User: The target is a peptidoglycan-binding domain-containing protein from Clostridium.

Target sequence: MSVEIQKLKDEKIKDIQDYLNCKYSKERGFLISCDGLYNKELAIALIYALHRLEGFPVSICNDFDGRLLEGVKNNLPILIPGEKNDFVILLQHYLYCIGYKDIKFTGIYDNSTKNAVSNFALSNKLGNTTIVIPKVWESLVENLLYLN

Starting binder: MSEEVFEELARKLEERLRERGKKISIDELFEAVRALVAEYGVDENDDIFVGFLLRAMVKFAKREGLLKQSNQ

This is the structural model for those sequences.
């Protein structure tokens, strides 16, 4: 009996790991564990994915320490409920890892995603909003890094 | 809800951004959009309306060179 019980395998974490490996392994030889366990490796991979979706080249993304690059804010989309795109998939991955376990990885900004964003924004003193703006992305990144 | 209100708020925001004289971040623009929506008596928590207005204003700000650059 130990605190290690909180590190039980999670099939949806494994799905996130699979997704990232499938999408990025050819670009840089990127390969992360696919064991269903959240860890620092996964947090870094999720932030890498954000930068790649923003259009930053692999060479810049390879040498970061997990923080959000200062120059990225104007490239991040504003996400609104009802939308469908790759940033919404990543948002759903972020929210699931942070603890919003009702999230499904549809890539559609659905009601469960909307509720998670609203609750996240309130919990992080970002206001009562379901609109994902750059400061919401920054707070999501910060939360991913502290989950370890 | 109406396109007339949307267009009126967009015009007012465009005017305010031009008069501001300084570039604006998207986070600051979001607050400006919400403040104007509330001032006009529209629900500033109507995230669909606010979200579309914000997007329109970001496109305007980018087109006019009014948006802060991260490396600028």
């Amino acid at each position: 009996m130990s605190v290690e019980i909180q590190k039980l395998k999670d099939e949806k974490i494994k799905d996130i790991q699979d997704y990232l490996n499938c999408k990025y392994s050819k670009e840089r030889g990127f390969l992360i564990s696919c064991d269903g366990l959240y860890n620092k490796e996964l947090a870094i991979a999720l932030i890498y994915a954000l930068h790649r979706l923003e259009g930053f080249p692999v060479s810049i993304c390879n040498d970061f320490d997990g923080r959000l690059l200062e120059g990225v804010k104007n490239n991040l989309p504003i996400l609104i409920p009802g939308e469908k795109n790759d940033f919404v998939i990543l948002l759903q991955h972020y929210l699931y890892c942070i603890g919003y376990k009702d999230i499904k990885f549809t890539g559609i900004y659905d009601n469960s995603t909307k509720n998670a964003v609203s609750n996240f924004a309130l919990s992080n003193k970002l206001g009562n909003t379901t609109i994902v703006i750059p400061k919401v992305w920054e707070s999501l990144v910060e939360n991913l890094l502290y989950l370890n | 809800m109406s396109e007339e209100v949307f267009e009126e708020l967009a015009r007012k925001l465009e005017e305010r951004l031009r008069e501001r004289g300084k570039k604006i971040s998207i986070d600051e623009l979001f607050e400006a959009v919400r403040a104007l929506v509330a001032e006009y008596g529209v629900d500033e928590n109507d995230d669909i309306f606010v979200g579309f207005l914000l997007r329109a204003m970001v496109k305007f700000a980018k087109r006019e060179g009014l948006l802060k650059q991260s490396n600028q």

Reply: Every structure and binding outcome here comes from computation rather than experiment.

User: Would D27->N/V33->T/R55->K/Q69->P change the starting binder's predicted binding?

Reply: Yes, it is predicted to bind more strongly, and becomes the running best. N27 keeps the hydrogen bond to the backbone of target K135 while removing a negative charge near target E138, which plausibly relieves repulsion. K55, like the arginine, hydrogen-bonds to the target's I78 backbone and forms a salt bridge with E83. T33 and P69 make little or no contact. No substitution is tested alone, so none can take the credit.

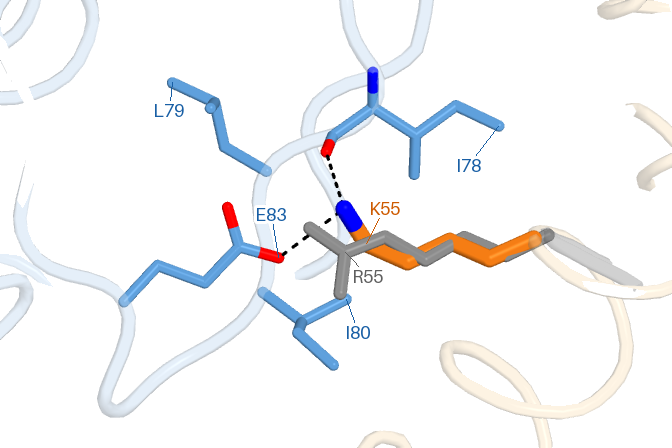
R55->K beside target I78, I80 and E83, with the old side chain gray, the new one orange and target residues blue. Only one of the repeated predictions is pictured each time, with dashes for its possible hydrogen bonds; only those that persist from model to model count as bonds in the text.

User: Categorise N27->M/F30->N/P69->I/N71->S by its predicted effect on affinity.

Reply: Strongly affinity-reducing, by prediction. M27 still touches target K135 but loses the backbone hydrogen bond. F30 lies against target I131 and I133, whereas the small, polar N30 only grazes I131, probably leaving that hydrophobic patch poorly covered.

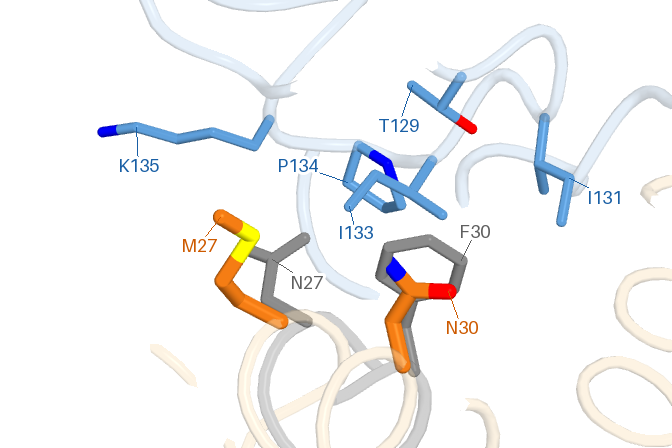
N27->M/F30->N near target I131, I133 and K135.

User: Imagine the running best with I26->F/D47->L/F52->W/K55->W. How would its predicted affinity compare?

Reply: Much lower, and the model cannot place this mutant reliably. Leucine cannot reproduce D47's hydrogen bonds to target T130, nor tryptophan K55's salt bridge with target E83. Those losses are plausible causes, but the new contacts are unknown.

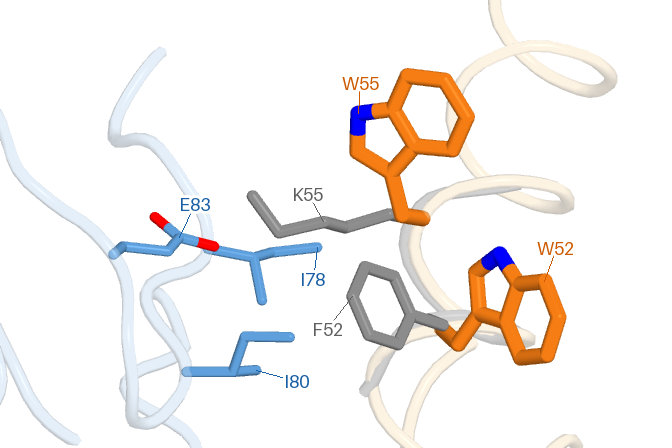
K55->W/F52->W laid onto the earlier design's pose, near target I78, I80 and E83.

User: Should I24->A/F30->Y/A56->R/S70->E be considered a downgrade?

Reply: No, it is predicted to be a lateral move, so the running best stays. Y30 keeps the ring against target I131 and I133, and adds a hydrogen bond to T129. The binder's new E70 meets target K73 and P134, while A24 and R56 stay off the interface. The gains may be offset by I48 and K55 losing contact with target P81 and I80, respectively.

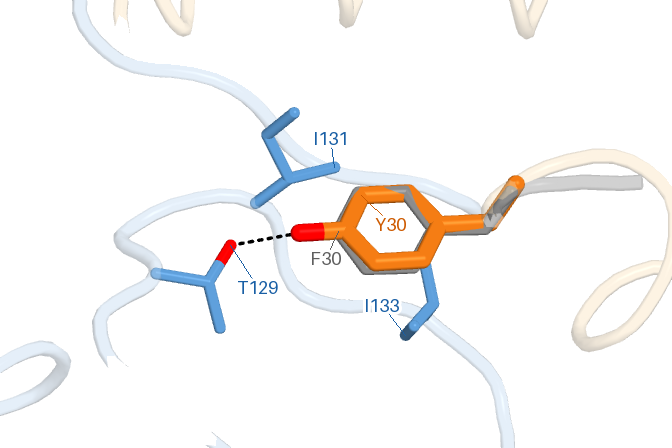
F30->Y beside target T129, I131 and I133.

User: Does I26->F/I48->L/F52->L/K55->S damage the interface?

Reply: Yes, predicted binding suffers badly, with no trustworthy placement. In the running best, these positions cover the target's I78, I80, P81 and P134. Serine is too short and uncharged to replace K55 opposite target E83, and phenylalanine may crowd the space I26 fills.

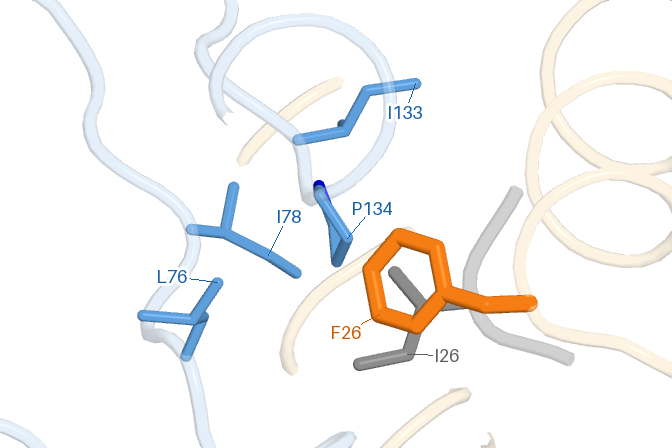
I26->F near target I78, I133 and P134.

User: Give a verdict on I26->M/G51->A/F52->L/L54->M: tighter, looser or the same?

Reply: Much looser, as modelled. M26 keeps target P134 but trades I78 for N74. A51 presses against target I131, which the glycine only skims. L52 and M54 keep their partners, yet V50 loses target I131 and V58 loses I78. Even an added methyl at 51 may hold helix 3 away from the target.

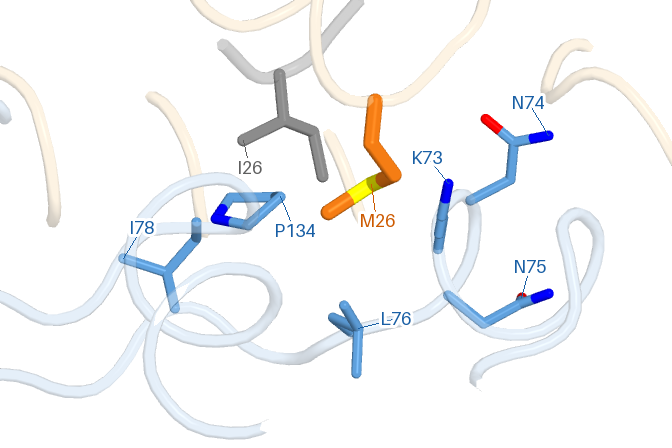
I26->M near target N74, I78 and P134.

User: Would D47->L/G51->S/V58->S/N71->A make any difference to predicted binding?

Reply: Yes, it is expected to be far weaker, and the binding geometry is uncertain. L47 lacks the polar group that bonds to target T130. Serines also put hydroxyls where G51 and V58 face the target's isoleucines, probably a poor match for that greasy surface.

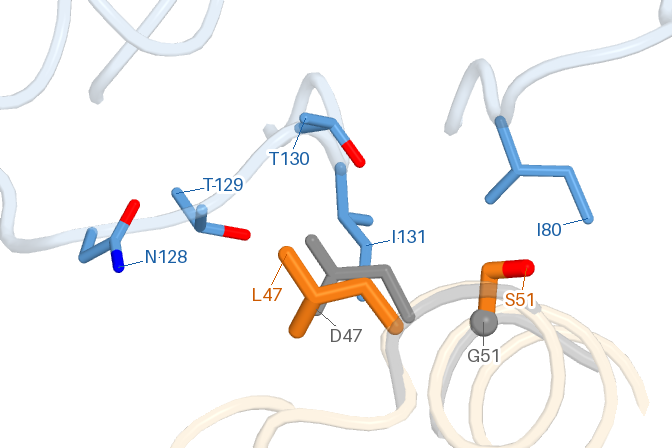
D47->L/G51->S laid onto the earlier design's pose, near target I80, T130 and I131.

User: Which category fits I26->D/D47->W/V58->W/S70->R?

Reply: Sharply affinity-reducing in the prediction, with no dependable complex to inspect. I26 and V58 both rest against target I78, so a charge at one and a bulky ring at the other could spoil that fit. W47 also gives up the carboxylate that engages target T130.

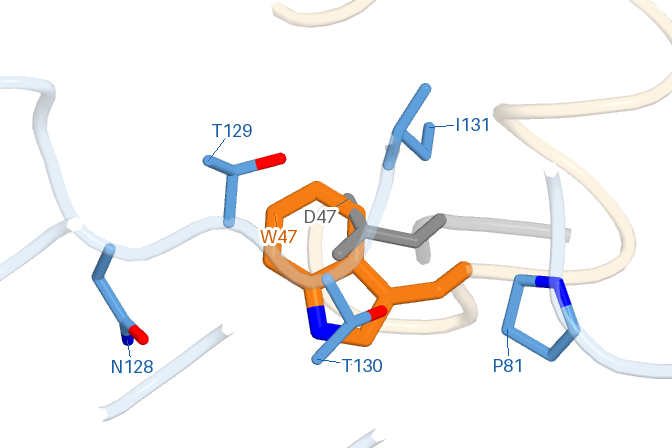
D47->W near target T129, T130 and I131.

User: Suppose the running best carries N27->A/L54->F/V58->K/P69->L. How does it compare?

Reply: Its predicted affinity is far lower, and its position on the target is unresolved. Alanine removes the amide at 27, opposite target K135. L54 and V58 give target I78 an aliphatic cover, which a rigid ring and a charged lysine may disrupt.

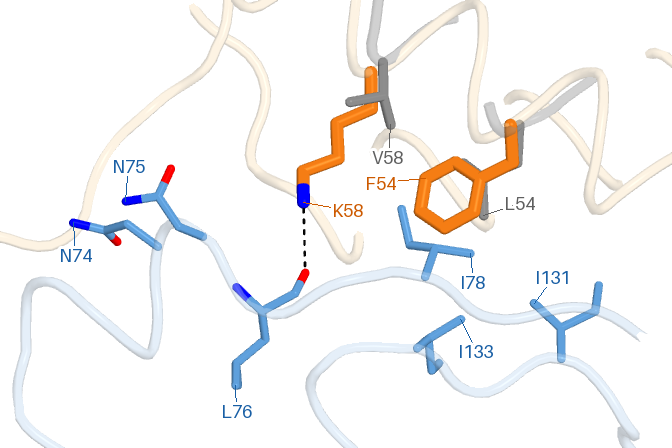
L54->F/V58->K near target L76, I78 and I131.

User: Is I26->F/N27->F/N45->L/K55->R a step down from the running best?

Reply: Yes, a large predicted downgrade. Both phenylalanines reach target I133, but position 27 loses its hydrogen bond to target K135, and V58 comes off target I78. L45 makes no lasting contact. R55 keeps the lysine's interactions, so the rings seem likelier culprits, perhaps shifting how the helices sit.

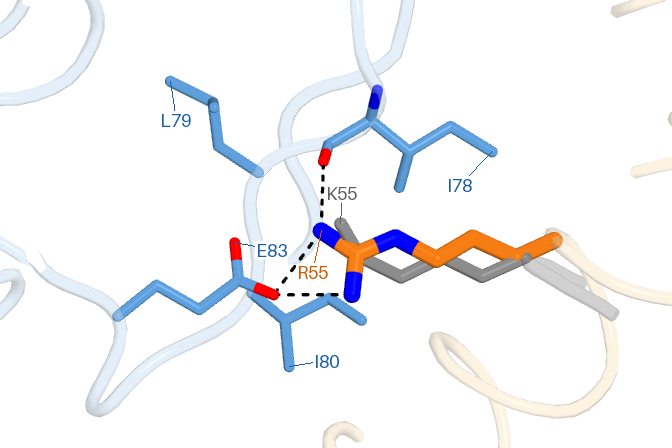
K55->R beside target I78, I80 and E83.

User: Can you tell me whether N27->K/D47->E/V50->K/L54->M harms the interface?

Reply: Yes, binding is expected to suffer heavily, and no convincing arrangement emerges. K27 would put a positive charge beside target K135, and K50 another against hydrophobic target I131. E47 keeps its charge, but the extra length may misalign it with target T130.

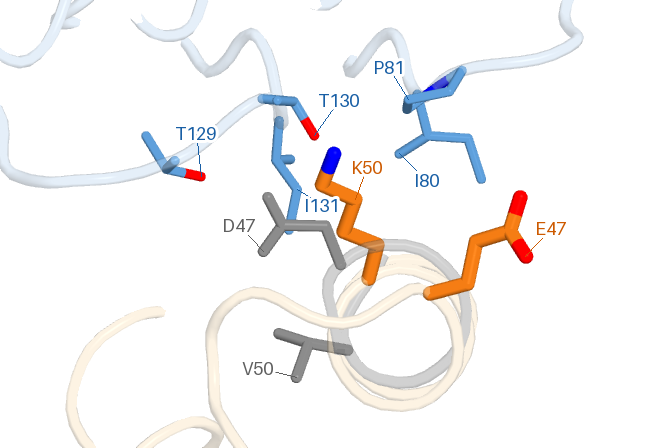
D47->E/V50->K laid onto the earlier design's pose, near target T130 and I131.

User: Tighter, looser or the same for F30->N/N45->K/I48->L/N71->Q?

Reply: Predicted to be much looser. N30 holds target I133 but loses I131, and L48 only brushes target I80 and P81. K45 and Q71 find no steady partner. As with the earlier N30 mutant, binder R34 gains a hydrogen bond to target T129, apparently too little to replace the ring.

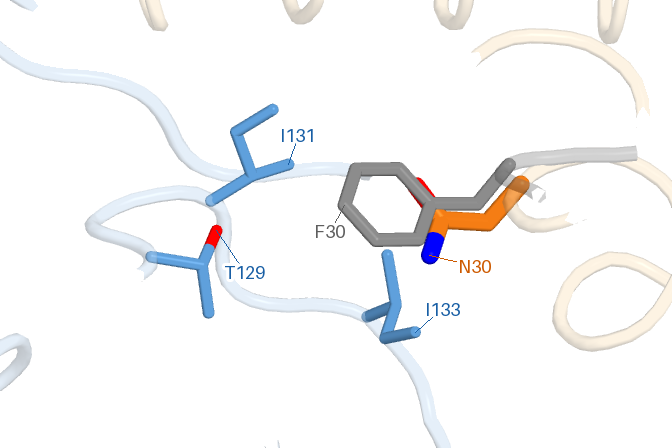
F30->N beside target T129, I131 and I133.

User: Would D47->S/I48->L/V50->M/G51->V bind any differently in the model?

Reply: Yes, far more weakly by prediction. V51 contacts target I80 and I131, but S47 and L48 disengage and M50 hardly reaches I131. Binder D46 picks up target T130, while F52 loses target I80 and K55 its backbone hydrogen bond. Valine may act as a wedge where glycine allows a close approach.

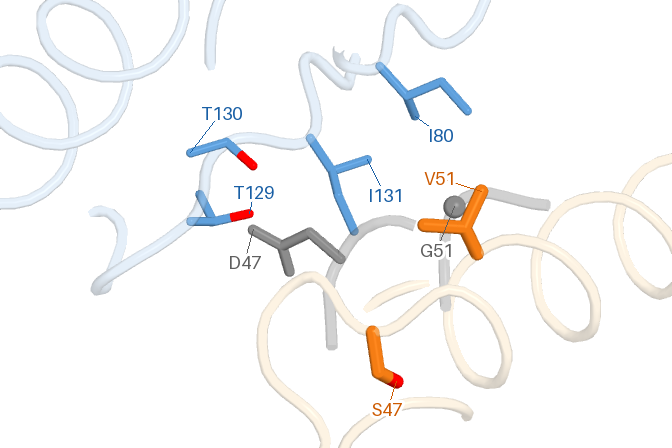
D47->S/G51->V near target I80, T130 and I131.

User: How would you classify F30->Y/E31->M/D47->N/I48->L?

Reply: Markedly affinity-reducing, as computed. Y30 makes the same contacts as in the earlier neutral mutant, and L48 retains target P81. M31 drops the salt bridge to target K135. N47 still hydrogen-bonds to target T130, but no longer to its backbone. That may matter, though these modest changes do not clearly explain so large a fall.

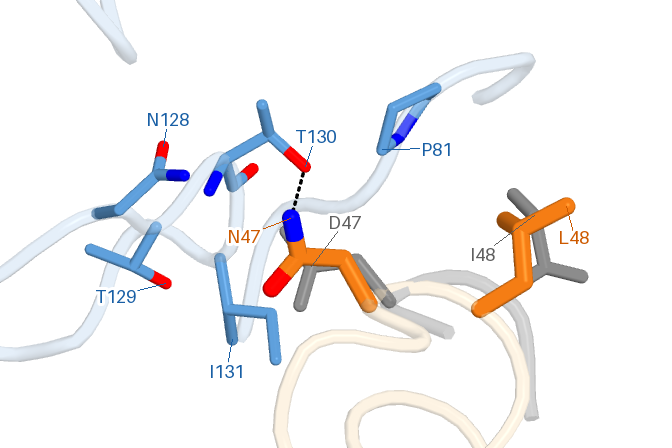
D47->N/I48->L near target P81, T130 and I131.

User: Picture the running best with F30->Y/G51->Y/L54->R/N71->L. Where does its predicted affinity land?

Reply: Far lower, and the binder sits differently. Y30 moves toward target I80 and P81, while R54 takes up the bonds to the target's I78 backbone and E83. Y51 has no stable contact. A ring replacing glycine could plausibly force this rearrangement.

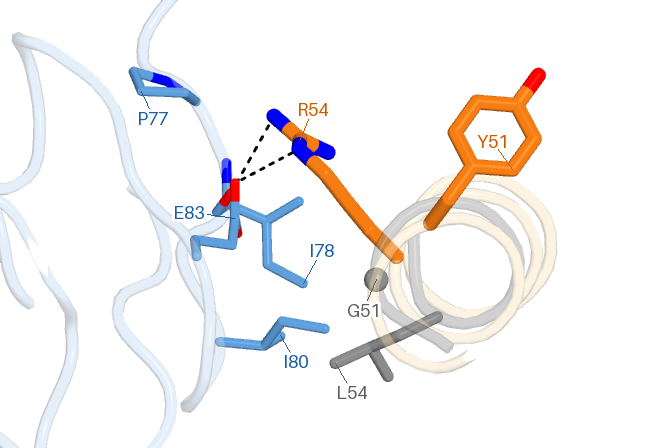
L54->R/G51->Y near target I78, I80 and E83, with the old binder laid onto the new pose.

User: Does I26->E/F52->H/K55->R/P69->F count as a downgrade?

Reply: Yes, a steep one in the predictions. E26 keeps target P134 but loses I78. R55 retains its polar bonds but also loses its hydrophobic contact with I78. H52 still meets target I80, and F69 reaches target N74. Uncovering I78 and placing a charge near it may be the cost.

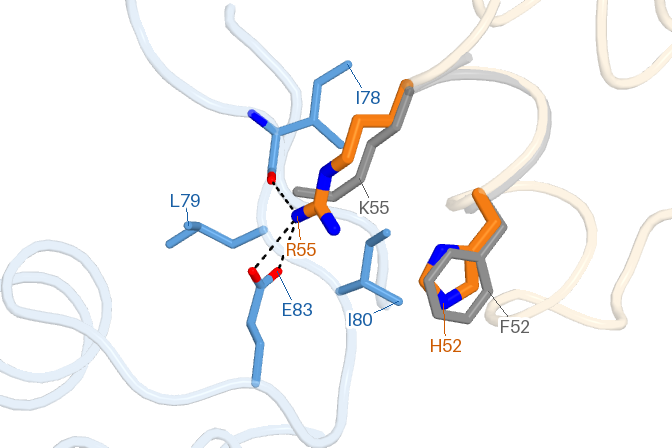
K55->R/F52->H beside target I78, I80 and E83.

User: Would I26->T/E31->D/N45->H/I48->V hurt the interface?

Reply: No, it is predicted to benefit binding, and becomes the running best. T26, branched like isoleucine, keeps both target I78 and P134. H45 settles against target N128, which the asparagine only grazes, and binder R34 gains a hydrogen bond to that residue's backbone. These additions may outweigh V48's lighter touch on target P81 and D31's loss of the salt bridge to target K135. That bridge is evidently dispensable here.

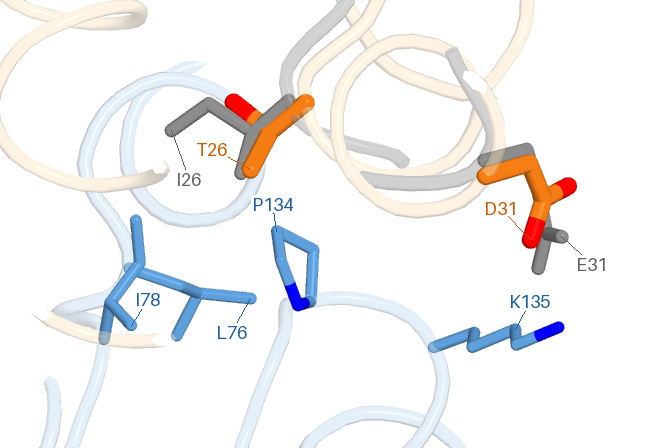
I26->T/E31->D near target I78, P134 and K135.

User: Which design is best overall, and what does this target want from a binder?

Reply: The best is that last mutant, which is predicted to bind better than the start and has a confidently modelled interface. It carries I26->T/D27->N/E31->D/V33->T/N45->H/I48->V/R55->K/Q69->P.

Final binder: MSEEVFEELARKLEERLRERGKKISTNELFDATRALVAEYGVDEHDDVFVGFLLKAMVKFAKREGLLKPSNQ

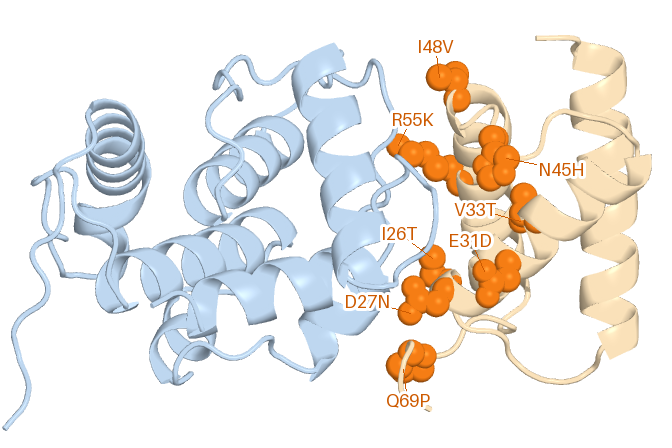
The whole final complex, with the target pale blue, the binder pale orange and side chains that differ from the start as orange spheres.

Because substitutions always come in groups, the preferences at each position are inferences. The predictions favor a close fit of helices 2 and 3 over the target's hydrophobic surface. That means a compact, branched residue at binder position 26, with L54 and V58, around target I78. It also means an aromatic ring at 30 over target I131 and I133, V50 against I131, F52 against target I80, and glycine at 51 to leave room.

Around that surface, they favor well-placed polar groups: neutral N27 for the target's K135 backbone, D47 for T130, and K55 for the I78 backbone and E83, where arginine can make the same bonds. H45 and R34 add contacts at target N128.

The predictions argue against bulky or charged residues at 26, 54 and 58, lysine at 50, any side chain at 51, and asparagine at 30. Replacing D47 or giving up the backbone hydrogen bond at 27 also consistently accompanies much weaker predicted binding.